# Mutational series of a minibinder against a Streptomyces DUF4873 protein

The target was a DUF4873 domain-containing protein from Streptomyces, possibly represented here by a single domain, and the binder was a helical minibinder of 88 residues.

Target sequence: MSNYQGPATLIAGGAQIEVVATLSGGRSGPGSEWGGSVQTDSAAQDLCSSMNNNEVKLRLPDGREGDVVATSTAIGSGRLKVSGRGPMPF

Starting binder sequence: SNYYIDNLRDAVKERDATSIGFARERAYDYVEENGAKGNLSKLEESALYDAIGYSSLVFSGLAEKHSKIFIRLAKFAYKVARKIAAAA

Predicted structure:
């Protein structure tokens, strides 16, 4: 099992948003299944709007990127649950 | 006692930001899923959100950057816990 917690950049629809990511993966199934959450002090609504209709990437400090989709959020929380698509970048 | 609350408590005792982060993820997943299924009493659900809130507050003190995020998350979790407790 691999994990990552730390700063990251969420890239959605041309916007880049600094977040703190808490991610894990490699626990089940063929290929990588990975995900977790991102946390930001930006408005959660802006993240939801950007992620709902766009391909979204999560860039780690070393430059590796993974594709993500939003799976849920509590409005006003600043926390957005994400699910990885494709290769795990950590 | 509840396994997820104990896991959060242990991570907080260690003062380890990574452990707190993952304990929070497990607790969030558990309380959201089992609350939706009706598997948790209101008291249990409230206690889980309260523990999540406290762990987020502790994490905010450990963070070199973005501590405001975790203060906000703590306040939100405490608000949810109080709302659930009031409905019990």
């Amino acid at each position: 099992m691999s994990n990552y917690q730390g700063p990251a950049t969420l890239i959605a629809g041309g916007a880049q948003i600094e977040v703190v990511a808490t991610l894990s993966g490699g626990r089940s199934g063929p290929g990588s299944e990975w995900g977790g959450s991102v946390q930001t002090d930006s408005a959660a609504q802006d993240l939801c709007s950007s992620m709902n209709n766009n391909e979204v990437k999560l860039r780690l400090p070393d430059g590796r990127e993974g594709d993500v989709v939003a799976t849920s959020t509590a409005i006003g929380s600043g926390r957005l649950k994400v699910s990885g698509r494709g290769p795990m970048p950590f | 006692s509840n396994y997820y609350i104990d896991n959060l408590r242990d991570a907080v005792k260690e003062r380890d930001a990574t452990s707190i982060g993952f304990a929070r993820e497990r607790a969030y997943d558990y309380v959201e899923e089992n609350g939706a299924k009706g598997n948790l009493s209101k008291l249990e659900e409230s206690a889980l959100y309260d523990a999540i809130g406290y762990s987020s507050l502790v994490f905010s003190g450990l963070a070199e950057k973005h501590s405001k995020i975790f203060i906000r998350l703590a306040k939100f979790a405490y608000k949810v816990a109080r709302k659930i407790a009031a409905a019990a």

The site lay mainly on the target's strands, including Q5, V20, T22, S37, Q39, R79 and K81, and extended into loops around D41 and S77. The starting binder faced it chiefly with helices 2 and 4. All structures and binding outcomes described here were predicted by computation, not measured.

Each design carried one binder mutation and was compared with the reference, the best design up to that point. Residues belong to the binder unless assigned to the target.

1. G21A, in helix 2, was predicted to strengthen binding. Glycine had only grazed target Q5 and T22, whereas the alanine methyl rested against target Q5. This packing and alanine's greater helix propensity may both have helped. Elsewhere, R72 gained a salt bridge with target D41, while L73 and F76 lost contact with target R79 and A74, respectively. G21A was carried forward.

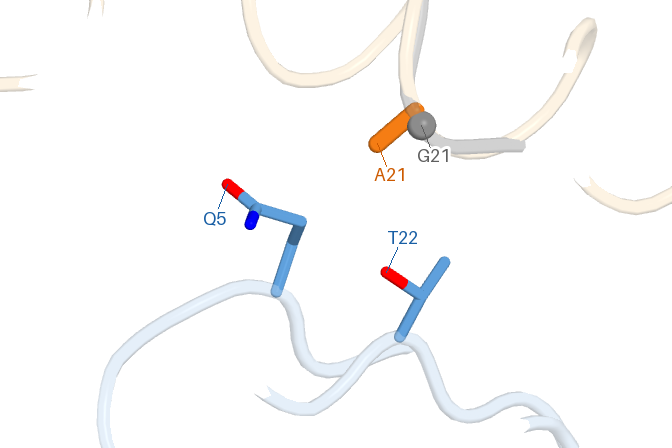
G21A beside target Q5 and T22, with the old side chain in gray, the new one in orange and target residues in blue. Dashes in these pictures mark polar contacts in a single prediction; the text goes by what most predictions agree on, which may be fewer bonds.

2. With F59R, in helix 3, computed binding went down sharply. Phenylalanine had lain against target Q5, but the arginine variant could not be placed reliably on the target, so its contacts offered no explanation. The reference was unchanged.

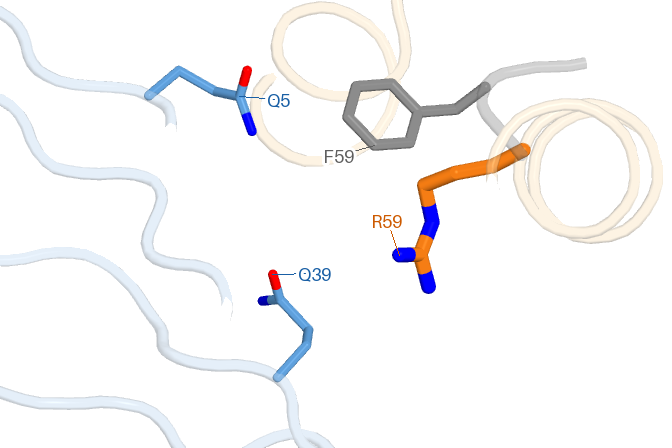
F59R with target Q5 and Q39, the variant superimposed on the earlier design's pose.

3. The S56Y design, also altered in helix 3, was predicted to bind much more tightly. Serine had made no consistent contact, and tyrosine only brushed target V20 and Q39, but the binder shifted. Y28 gained packing and a hydrogen bond with target Q39, F22 exchanged target L23 for S24, and H66 and I69 left target V20 and Q39, respectively. The benefit may therefore have come from reseating the binder. This design became the reference.

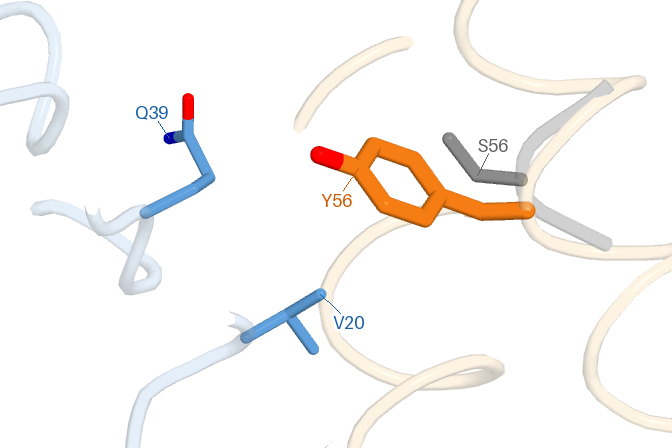
S56Y with target V20 and Q39, the old binder superimposed on the new pose.

4. Y56I was predicted to be deleterious. Isoleucine did not keep the tyrosine's light contacts with target V20 and Q39, and R72 lost a salt bridge with target E18. The shorter, branched side chain probably lacked the necessary reach. Y56 was retained.

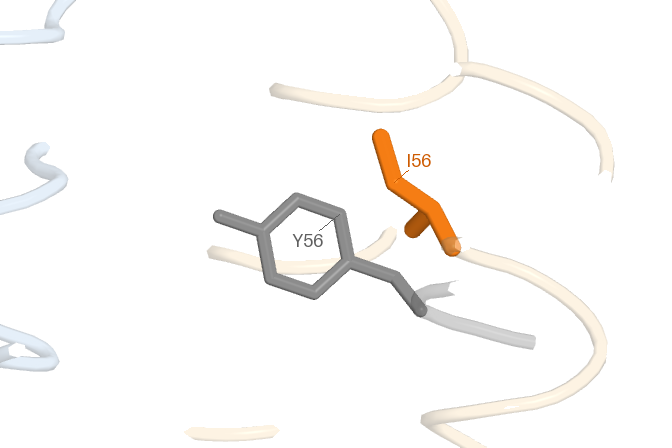
Y56I, with the old binder superimposed on the new pose and no target residue near enough to be drawn.

5. T18R, in helix 2, left computed binding about the same. Threonine's hydrogen bond to target Q5 gave way to arginine packing against target N3 and Q5, apparently an even exchange. The mutation was not kept.

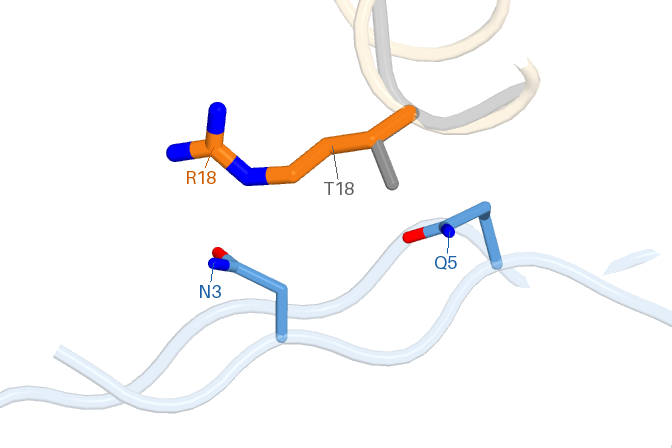
T18R beside target N3 and Q5.

6. I69K, in helix 4, was predicted to weaken binding. Isoleucine had covered target V20, whereas lysine lay against target P7. A21 lost contact with target Q5, and F22 with target N3 and T22, although R24 gained a hydrogen bond to target Q5 and F76 reached target A43. A charged side chain was probably a poor partner for the nonpolar patch at target V20. I69 stayed.

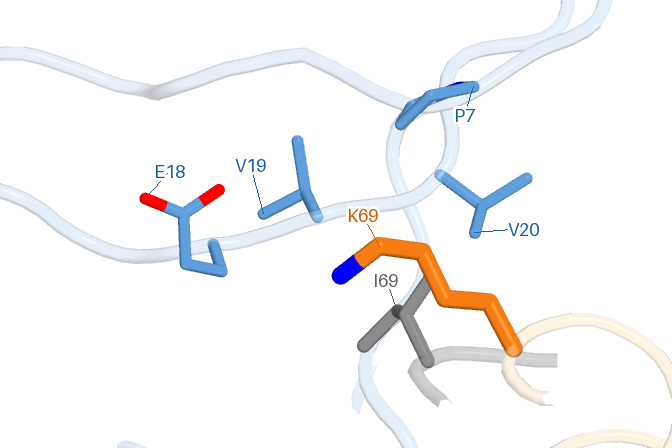
I69K among target P7, E18, V19 and V20.

7. A17S, in helix 2, was predicted to be neutral. Both side chains made only marginal contact with target Q5, and the added hydroxyl found no new partner on the target. The reference stood.

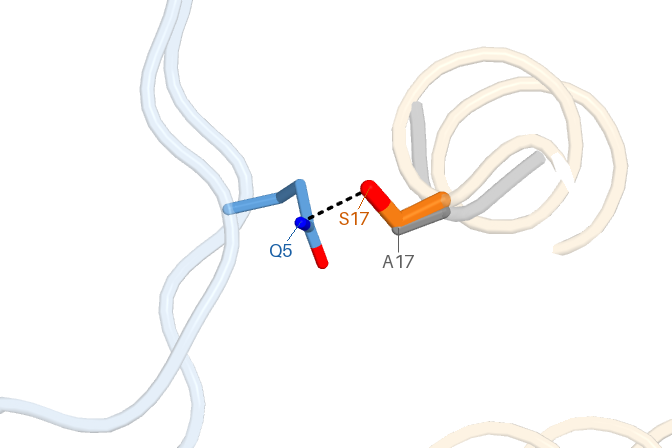
A17S beside target Q5.

8. The E25W design, altered in helix 2, was predicted to bind far more weakly. Glutamate had packed against target T22, hydrogen-bonded to target S37 and formed a salt bridge with target R79. Tryptophan contacted target T22 and G36 but made neither polar interaction, suggesting that bulk could not replace hydrogen bonding here. E25 was retained.

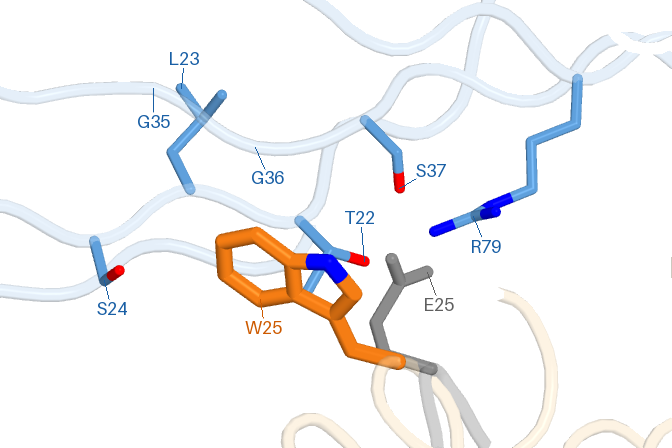
E25W with nearby target residues, including T22, G36, S37 and R79.

9. H66F, in the loop before helix 4, sent computed binding steeply down. Histidine had rested on target P7, whereas phenylalanine held no lasting contact. The binder also shifted, and E32 lost its packing with target A74. The smaller, polar histidine ring may have helped position the loop, and it was kept.

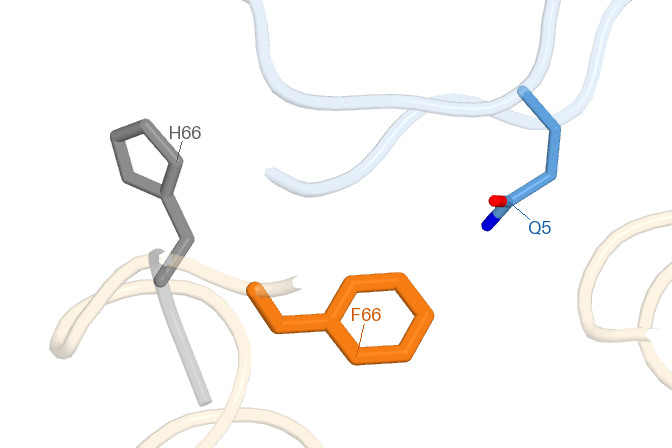
H66F with target Q5, the old binder superimposed on the new pose.

10. F59R, now made in the reference containing Y56, was predicted to be beneficial. Arginine hydrogen-bonded to target Q5, where phenylalanine had only packed, a plausible advantage against a polar residue. Only S56Y distinguished this design from design 2, so the pose associated with tyrosine may have placed the arginine where it could make that bond. F59R joined G21A and S56Y in the reference.

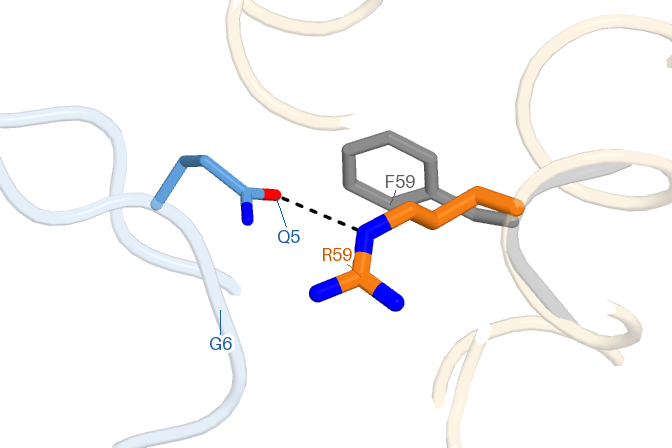
F59R beside target Q5 and G6.

11. L73R, in helix 4, was predicted to weaken binding greatly. Leucine had nestled among target V20, Q39, T40 and D41. Arginine instead lay along target Q39, S77 and G78 and hydrogen-bonded to the backbone of target T40 and S77. F22, H66 and I69 gained packing, but Y28 lost its hold on target Q39, and E32 its packing with target R79. The new bonds apparently could not repay the loss of a well-fitted hydrophobic side chain. L73 remained.

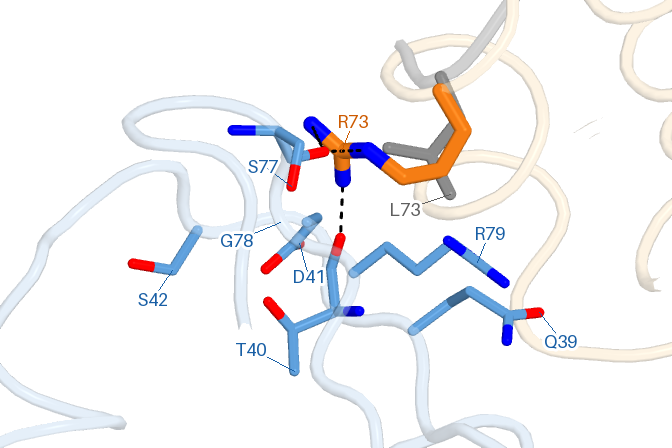
L73R with target residues including Q39, T40, S77 and G78, the old binder superimposed on the new pose.

12. After E32Q, in helix 2, computed binding was essentially unchanged. The salt bridge with target R79 became a hydrogen bond, and packing moved from that arginine to target A74. A neutral polar group thus seemed sufficient. The reference kept E32.

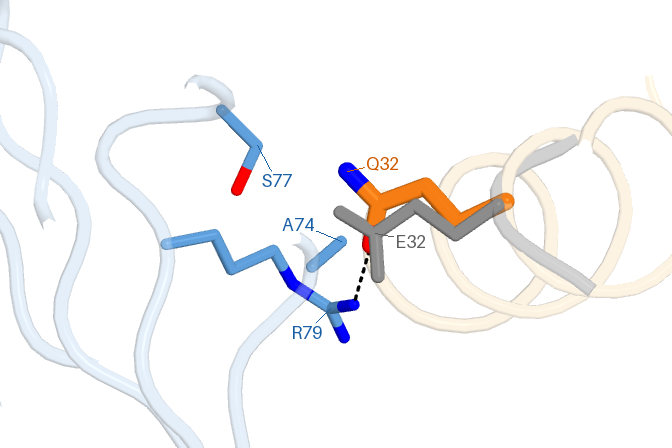
E32Q near target A74, S77 and R79.

13. The F76L design, altered in helix 4, was predicted to bind about as tightly as the reference. Leucine kept the contact with target D41 but not S77, and Y28 no longer packed against target Q39. The aromatic ring appeared dispensable, but the mutation was not adopted.

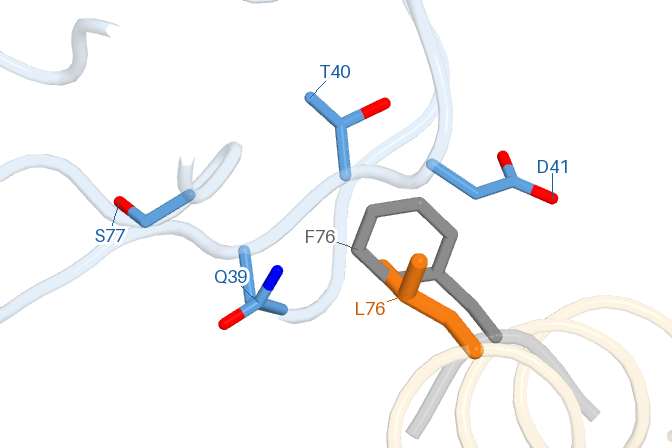
F76L near target Q39, T40, D41 and S77.

14. A17V made little difference to computed binding. Valine, like alanine, only skimmed target Q5, consistent with a peripheral position, although R59 gained a hydrogen bond to the backbone of that residue. A17 was retained.

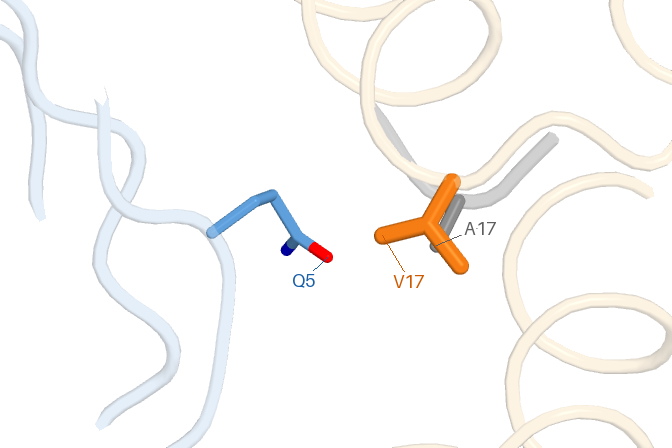
A17V beside target Q5.

15. E25N was predicted to be neutral. Asparagine preserved the packing with target T22 and the hydrogen bond to target S37, and replaced the salt bridge to target R79 with a hydrogen bond. E32 lost its packing against that arginine. Set beside E25W, this suggested that compact size and hydrogen bonding mattered more than charge. The reference was unchanged.

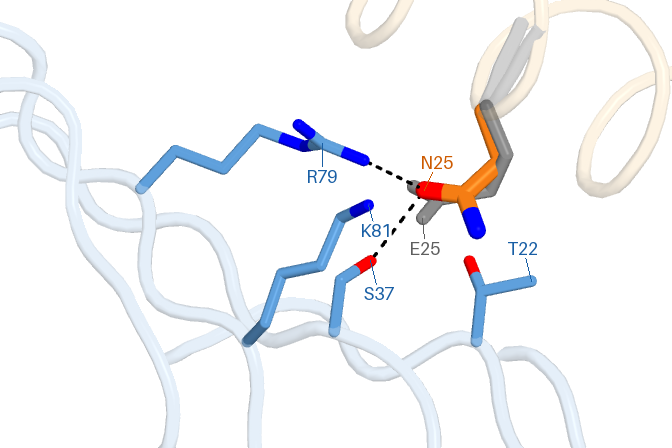
E25N among target T22, S37, R79 and K81.

16. With F22N, in helix 2, computed binding held roughly steady. Phenylalanine had spread over target N3, T22 and S24, whereas asparagine scarcely reached target T22. Either that packing on polar residues contributed little, or a new hydrogen bond from R59 to the backbone of target Q5 offset its loss. F22 stayed.

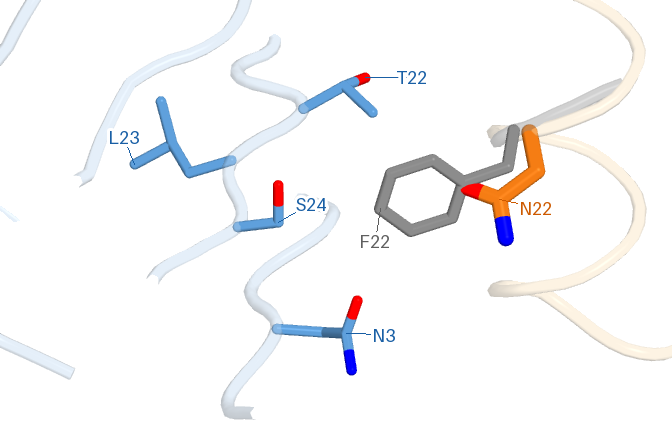
F22N near target N3, T22, L23 and S24.

17. F76K was predicted to have little effect on binding. Phenylalanine had packed against target D41 and S77; lysine kept the first contact and hydrogen-bonded to the backbone of target T40 and S77. I69 gained contact with target V19, and Y28 lost its packing with target Q39. These target loops seemed to accept either polar or nonpolar partners. The mutation was not carried forward.

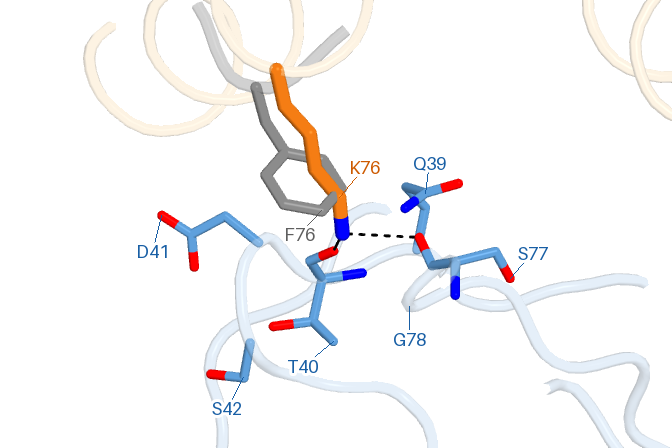
F76K with nearby target residues, including T40, D41 and S77.

18. E25W, repeated in the reference containing R59, was predicted to be strongly deleterious. Glutamate had engaged target T22, S37 and R79, whereas no reliable arrangement of the complex emerged with tryptophan. New contacts could not be assessed, but the outcome agreed with design 8, and E25 was kept.

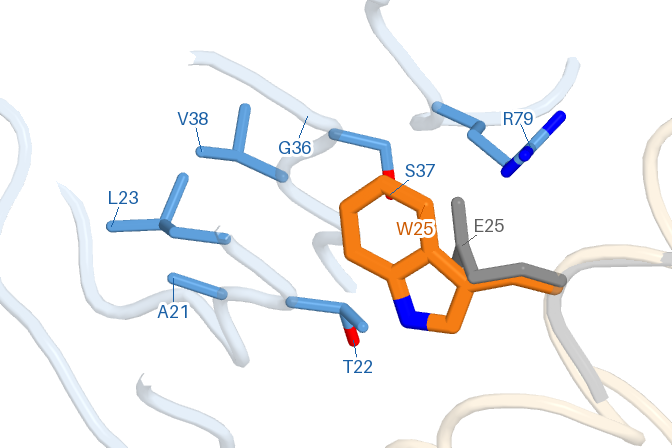
E25W with target residues including T22, S37 and R79, the variant superimposed on the earlier design's pose.

The best of the series was design 10, carrying G21A, S56Y and F59R. It was predicted to bind much more tightly than the starting binder, and its interface was modelled with confidence.

Final binder sequence: SNYYIDNLRDAVKERDATSIAFARERAYDYVEENGAKGNLSKLEESALYDAIGYSYLVRSGLAEKHSKIFIRLAKFAYKVARKIAAAA

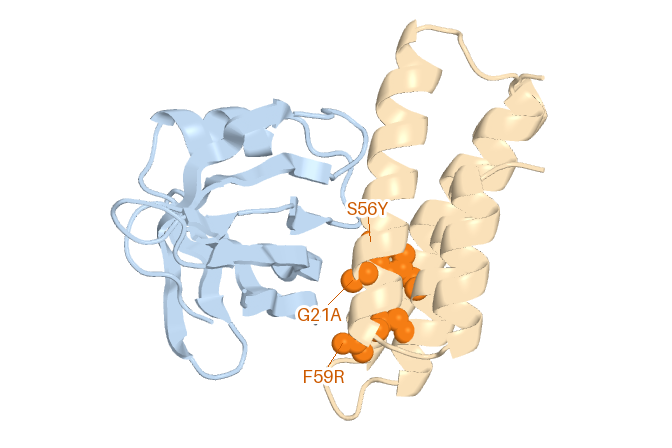
The final complex, with the target in pale blue, the binder in pale orange and side chains that differ from the start as orange spheres.

Overall, the predictions favored hydrophobic packing around target V20, supplied by I69, F70 and L73, with histidine at position 66 against target P7. They also favored alanine over glycine at 21, tyrosine over serine or isoleucine at 56 and, with that tyrosine present, arginine at 59 to hydrogen-bond to target Q5. Near target S37 and R79, hydrogen-bonding side chains suited positions 25 and 32, with amides serving about as well as acids. Y28 against target Q39, D29 against target R79 and K81, and R72 against target E18 and D41 added polar contacts, although these, like F70, were not varied. Positions 17, 18, 22 and 76 tolerated the replacements tried. The predictions disfavored tryptophan at 25, phenylalanine at 66, arginine at 59 alongside serine at 56, and positively charged side chains at 69 or 73.